# Nanobody design against a periplasmic fimbrial chaperone

The target is a periplasmic fimbrial chaperone protein from Enterobacterales, possibly a single domain of it.

Target sequence: MKGTPEDVAGNLRWVETGNKLKVENPTPFYMNLASVTVGGKPITGLEYIPPFADKTLNMPGGTRGDIEWSIITDFGGESHPFHYVLK

Starting nanobody, numbered sequentially along the chain: QVKLEESGGGLVQAGRSLRLSCAASEHISSDTAMGWFRQAPGKERESVAVILESIDAISYADSVKGRFTISRDNAKKTLYLQMNSLKPEDTAVYYCAARDFEKGEGVSWGQGTQVTVSS

Backbone model:
Amino acid sequence: MKGTPEDVAGNLRWVETGNKLKVENPTPFYMNLASVTVGGKPITGLEYIPPFADKTLNMPGGTRGDIEWSIITDFGGESHPFHYVLK
Amino acid sequence: QVKLEESGGGLVQAGRSLRLSCAASEHISSDTAMGWFRQAPGKERESVAVILESIDAISYADSVKGRFTISRDNAKKTLYLQMNSLKPEDTAVYYCAARDFEKGEGVSWGQGTQVTVSS
């Protein structure tokens, strides 16, 4: 029933909005992003995402492709990667 | 947006219990996250308990784990927060919140209900 952030981090949602990438956290957990890449290119300026919240990240010009991300787990390490294909 | 109305707050002695209710104006899908947040004077609003039924996930703030329980009654369109073993530091305005990311809307907030825990 109850999980950890890692159990549900695959439920983060990603929305392209112009030159911005929005991440939405529909889960009950704070999500502390450890890494994000778009088409293999790293995104900087990562922050944690509270439950119910979203954050907007800048995509470098010309950046497109699949999104991979990981989070900092409750044990202080980096999670396995999760992925999403932008529509 | 769904309208949310909290009830059940009040003044209570430390160690006692309260149950907060949040009535929704319409049916809330299992894909809609719902939760309770609180704000004490001079502090930022913080998450207390959040439930997302579609993935069978519930989280609690560390300060309330083991004492508070969140639940939904979908037939009554009501979210509950059972608050046991209350402490003075639980004193805050408690807000019900819901967000359905499929609709693209922001968070729906109730007006809040005051909980005051005296020694």

All structures and binding effects here are predictions, and experiments might show otherwise.

## Variant 1

What does M34V+D56R do to the starting nanobody?

It is predicted to bind more tightly and becomes the working design. In CDR2, Asp56 rested against target Met1, whereas Arg56 and nearby Ile58 make backbone hydrogen bonds with target Lys2. Binder Leu52 loses contact with target Pro26, and CDR1 position 34 only grazes target Phe52 either way. The new backbone pairing may explain the gain, though neither replacement is isolated.

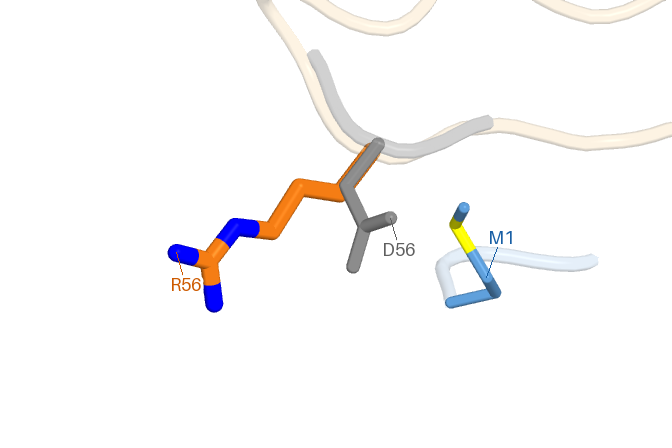
D56R near target Met1, with the old side chain gray, the new one orange and target residues blue. These views use one predicted model apiece and draw its polar contacts as dashes; the text goes by what most predictions agree on, which may be fewer bonds.

## Variant 2

How does I58F in CDR2 fare?

It is a poorer predicted binder. Ile58 lay against target Met1 and paired with the backbone of Lys2. With phenylalanine the nanobody cannot be placed reliably, so the ring may fit badly beside the target's N-terminus.

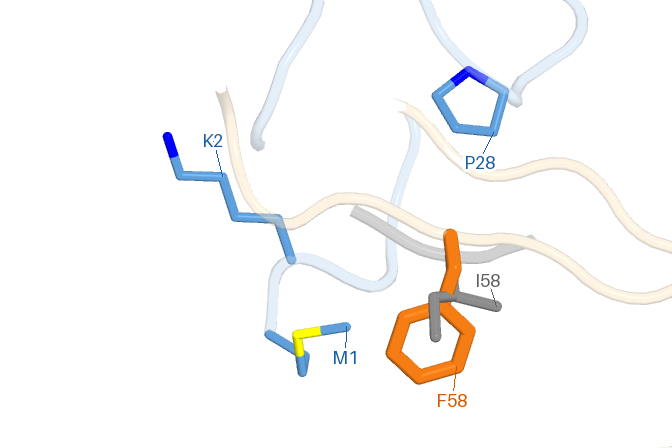
I58F with target Met1, Lys2 and Pro28.

## Variant 3

What follows from A57W in CDR2?

A large predicted loss follows. Ala57 sat against target Pro28, and the variant has no dependable binding arrangement. A spot that suits a methyl group probably cannot hold tryptophan.

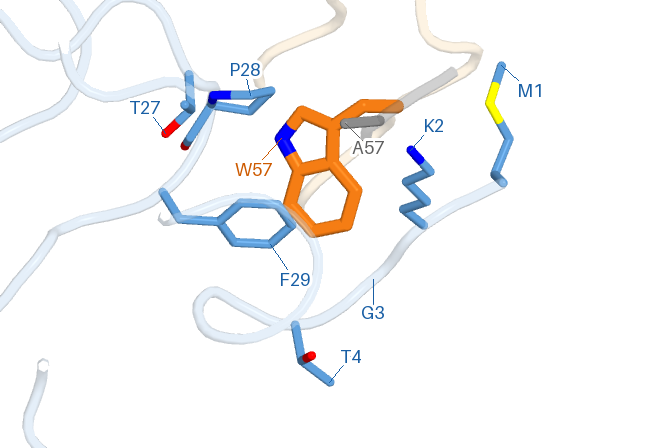
A57W laid onto the earlier design's pose, with target residues including Met1, Lys2 and Pro28.

## Variant 4

What is the effect of R99Y+E102Y in CDR3?

The variant is predicted to bind much more weakly. Arg99 lay against target Phe52, hydrogen-bonded to its backbone and formed a salt bridge with Asp54, while Glu102 paired with target Arg13. Neutral tyrosines cannot form salt bridges, a plausible cause, although the new complex is too uncertain to inspect.

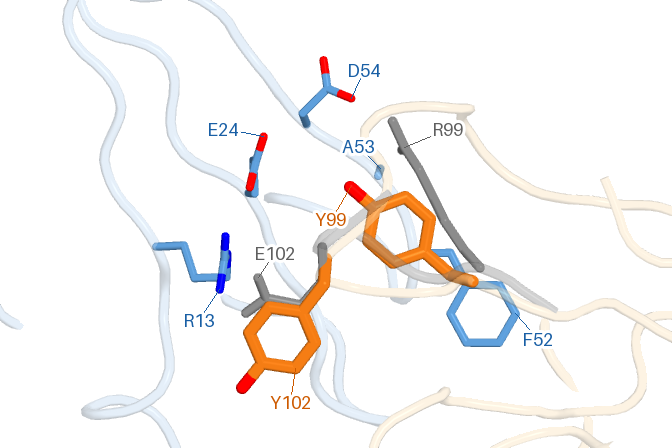
R99Y+E102Y laid onto the earlier design's pose, with target Arg13, Phe52 and Asp54.

## Variant 5

How does L52F+S59E in CDR2 compare?

It is a far poorer predicted binder, with no reliable placement. Binder Leu52 and Ser59 both touched target Pro28, and Ser59 also hydrogen-bonded to its backbone and met Phe29. Added bulk or a charge against these nonpolar rings could be responsible.

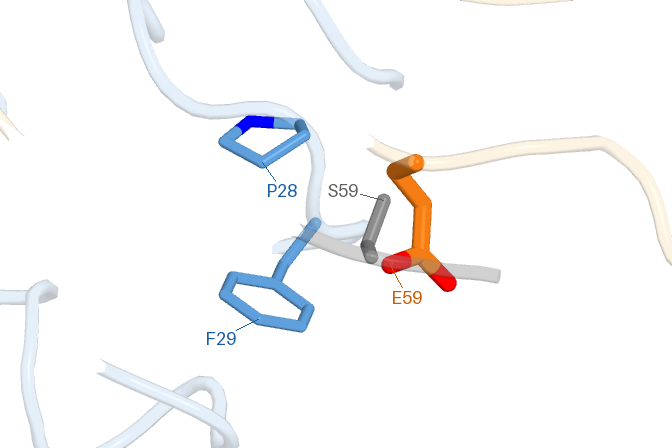
S59E with target Pro28 and Phe29.

## Variant 6

What does R99Y do alone?

It brings a large predicted loss and again leaves the complex uncertain, even with Glu102 retained. Arginine's long, positive side chain can lie along target Phe52 and pair with Asp54, a combination tyrosine apparently cannot replace.

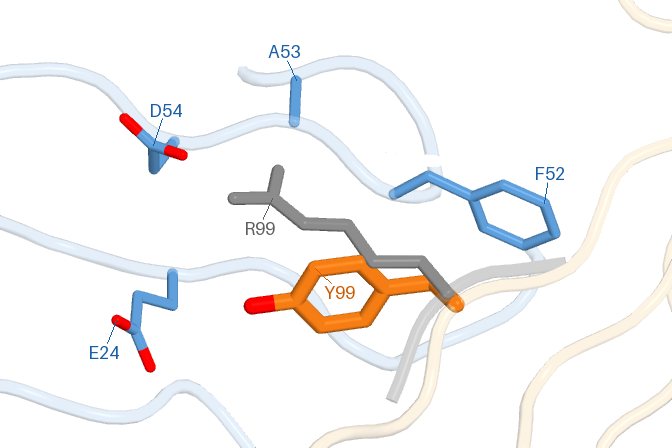
R99Y laid onto the earlier design's pose, with target Glu24, Phe52, Ala53 and Asp54.

## Variant 7

Where does R56W+I58M leave CDR2?

The nanobody is predicted to bind more weakly. Trp56 keeps the backbone hydrogen bond to target Lys2, but Met58 loses its own while still touching target Met1. Isoleucine's branching near the backbone may help hold an extended shape, though tryptophan could share the blame.

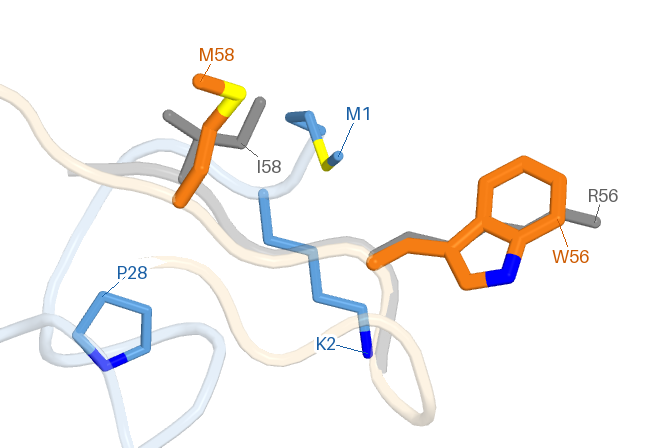
R56W+I58M with target Met1, Lys2 and Pro28.

## Variant 8

What happens with A57Q+S59D in CDR2?

The predicted loss is large, and the binding arrangement becomes unclear. Ala57 and Ser59 both fitted against target Pro28, with serine bonding to its backbone. Glutamine may crowd this spot, and charged aspartate lacks serine's hydrogen-bond donor.

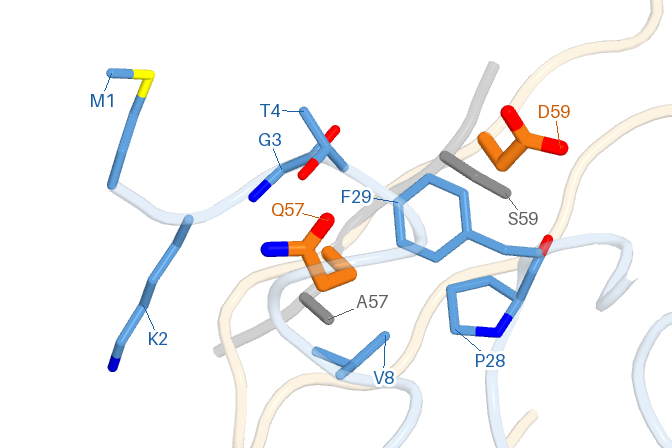
A57Q+S59D with target residues including Lys2, Pro28 and Phe29.

## Variant 9

How does A33L in CDR1 change things?

It is a far better predicted binder and becomes the working design. Ala33 reached only target Phe52, while Leu33 also meets Pro26, Thr27, Pro28 and Pro51. Leucine seems to fill a largely nonpolar hollow that alanine left open.

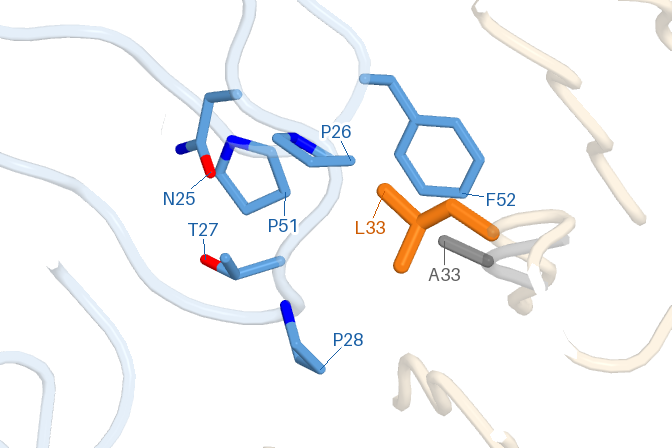
A33L with target Pro26, Thr27, Pro28, Pro51 and Phe52.

## Variant 10

What comes of A98R+F101H in CDR3?

A large predicted loss results. Phe101 spread across target Arg13, Glu24, Asn25, Pro26, Phe52 and Ala53, but His101 keeps only Pro26. Position 98 merely brushes target Phe52 either way, and framework Ser47 newly touches target Tyr30. The smaller, more polar ring probably covers this surface poorly, although Arg98 may also disturb the loop.

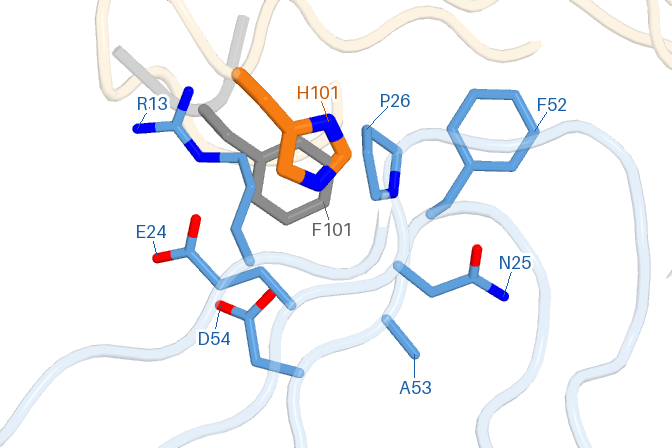
F101H with target residues including Arg13, Glu24, Pro26 and Phe52.

## Variant 11

How does V50I+L52S in CDR2 perform?

It is predicted to bind more tightly and is carried forward. Ile50 keeps valine's contacts with target Pro28 and Phe52 and adds Pro51, while binder Ser52 still touches Pro28. Binder Ile55 gains contact with target Pro26 and Thr27, and Ala57 with Lys2. Isoleucine may fill more space while serine lets the loop settle, but their contributions cannot be separated.

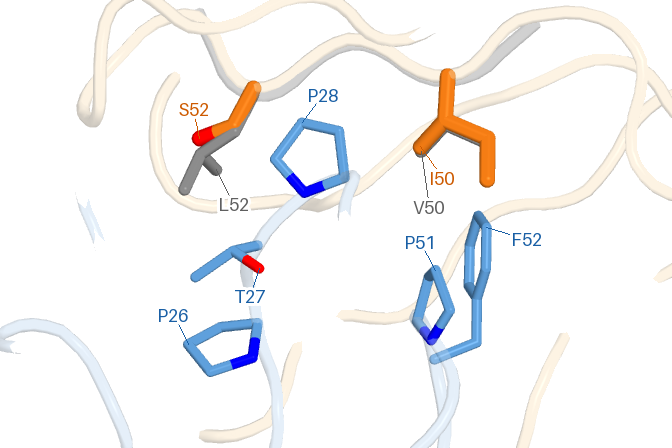
V50I+L52S with target Pro26, Thr27, Pro28, Pro51 and Phe52.

## Variant 12

What does L33P+I50V do?

It makes a much poorer predicted binder. Binder Pro33 retains only target Pro26 and Phe52, and Val50 gives up Pro51. Framework Ser47 gains contact and a hydrogen bond with target Tyr30. That apparently cannot offset a less well filled hollow, and proline may also strain CDR1.

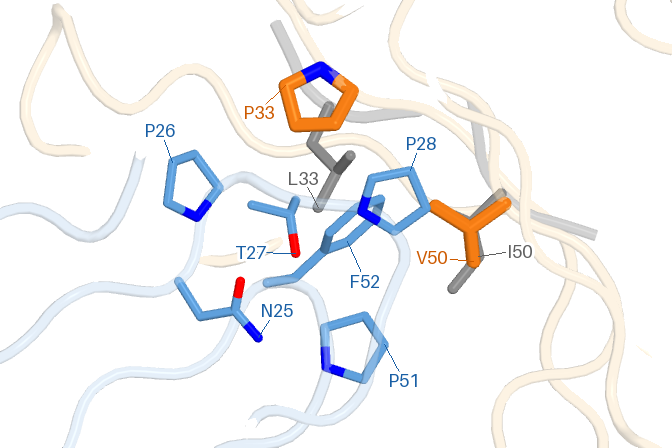
L33P+I50V with target Pro26, Thr27, Pro28, Pro51 and Phe52.

## Variant 13

And what about L33H?

The nanobody is predicted to bind far more weakly. His33 hydrogen-bonds to the backbone of target Pro26 and still touches Pro26 and Phe52, but loses Thr27, Pro28 and Pro51. Leucine's nonpolar fit seems worth more here than the added hydrogen bond.

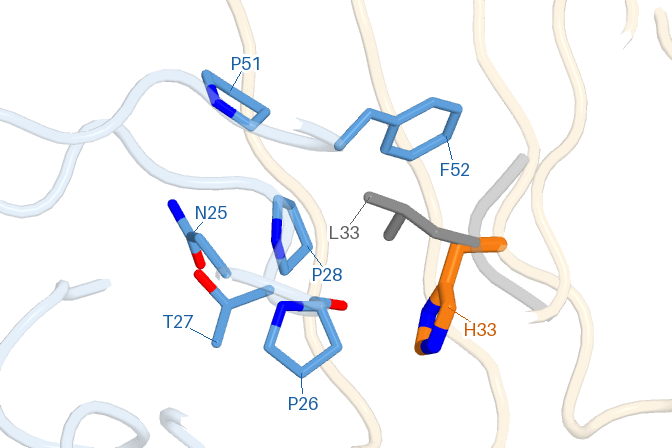
L33H with target Pro26, Thr27, Pro28, Pro51 and Phe52.

## Variant 14

How does R56Y+R99I turn out?

It gives a large predicted loss and no trustworthy complex. Arg56 bonded to target Lys2 through its backbone, which tyrosine could in principle also do. Isoleucine cannot reproduce Arg99's salt bridge to target Asp54, making R99I the likelier cause.

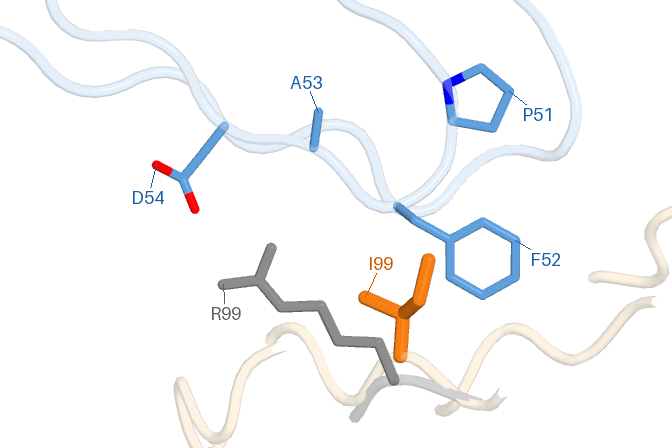
R99I laid onto the earlier design's pose, with target Pro51, Phe52, Ala53 and Asp54.

## Variant 15

What is the result of I50E+R99N?

This is a far poorer predicted binder, and its position on the target is uncertain. Glutamate would bring charge where Ile50 met target Pro28, Pro51 and Phe52. Asparagine lacks the reach and charge that Arg99 offered target Asp54. Either could account for the result.

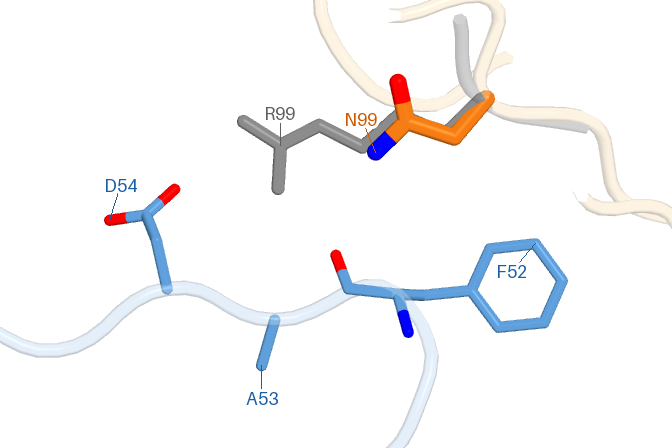
R99N laid onto the earlier design's pose, with target Phe52, Ala53 and Asp54.

## Variant 16

What does V34L+E102M do?

Predicted binding is about the same, so the working design stays. Position 34 remains marginal to target Phe52, while Met102 trades glutamate's salt bridge with target Arg13 for a glancing contact. That salt bridge appears to contribute little.

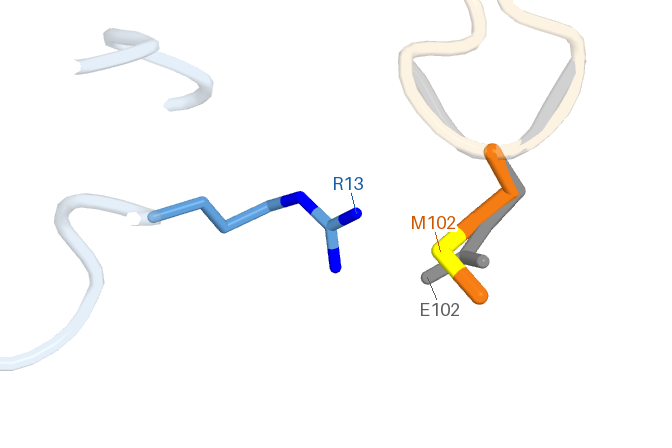
E102M with target Arg13.

## Variant 17

How does I58V compare?

Predicted binding is essentially unchanged, and Ile58 is kept. Val58 preserves the contact with target Met1 and the backbone hydrogen bond to Lys2. Valine shares isoleucine's branching near the backbone, which phenylalanine and methionine lack, so that shape may be what matters.

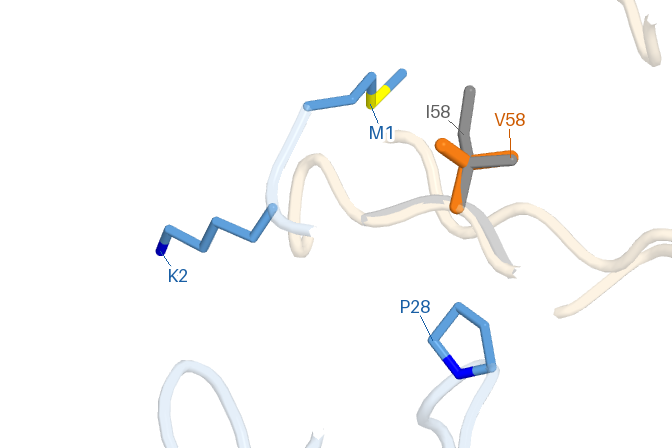
I58V with target Met1, Lys2 and Pro28.

## The resulting design

The best design is variant 11, carrying A33L+M34V+V50I+L52S+D56R. It is predicted to bind far more tightly than the starting nanobody, with a confidently modelled interface.

Final sequence: QVKLEESGGGLVQAGRSLRLSCAASEHISSDTLVGWFRQAPGKERESVAIISESIRAISYADSVKGRFTISRDNAKKTLYLQMNSLKPEDTAVYYCAARDFEKGEGVSWGQGTQVTVSS

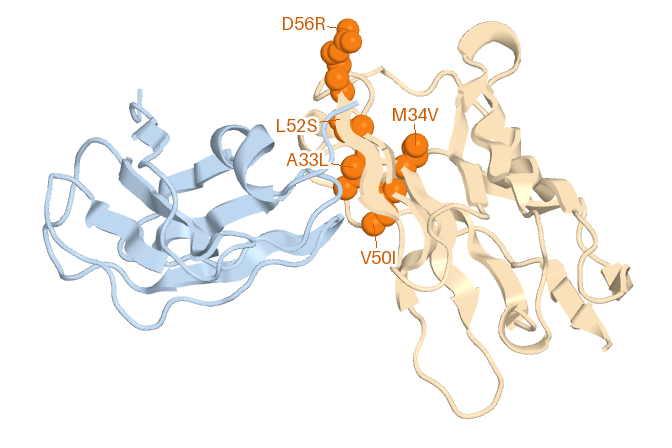
The whole final complex, with the target pale blue, the binder pale orange and side chains that differ from the start as orange spheres.

## What this target wants from a binder

The predictions favor aliphatic side chains against the target patch formed by Pro26, Thr27, Pro28, Pro51 and Phe52. Leucine at binder position 33 is the clearest gain, and Ile50 is favored together with Ser52. Binder Phe37, Ala97 and Val107 also touch target Phe52 but were never varied.

In CDR3, the predictions favor Arg99, which joins target Phe52 and Asp54, and probably the broad nonpolar ring of Phe101. The charge at binder position 102 seems dispensable.

In CDR2, they favor backbone pairing with target Lys2 through Arg56 and a branched isoleucine or valine at 58, with small residues at 57 and 59 beside target Pro28.

They disfavor replacing binder Arg99, putting histidine at 33, or adding large rings at 57 or 58. Proline at 33, histidine at 101 and acidic residues at 50 or 59 also look unfavorable, though each was tried only alongside another replacement.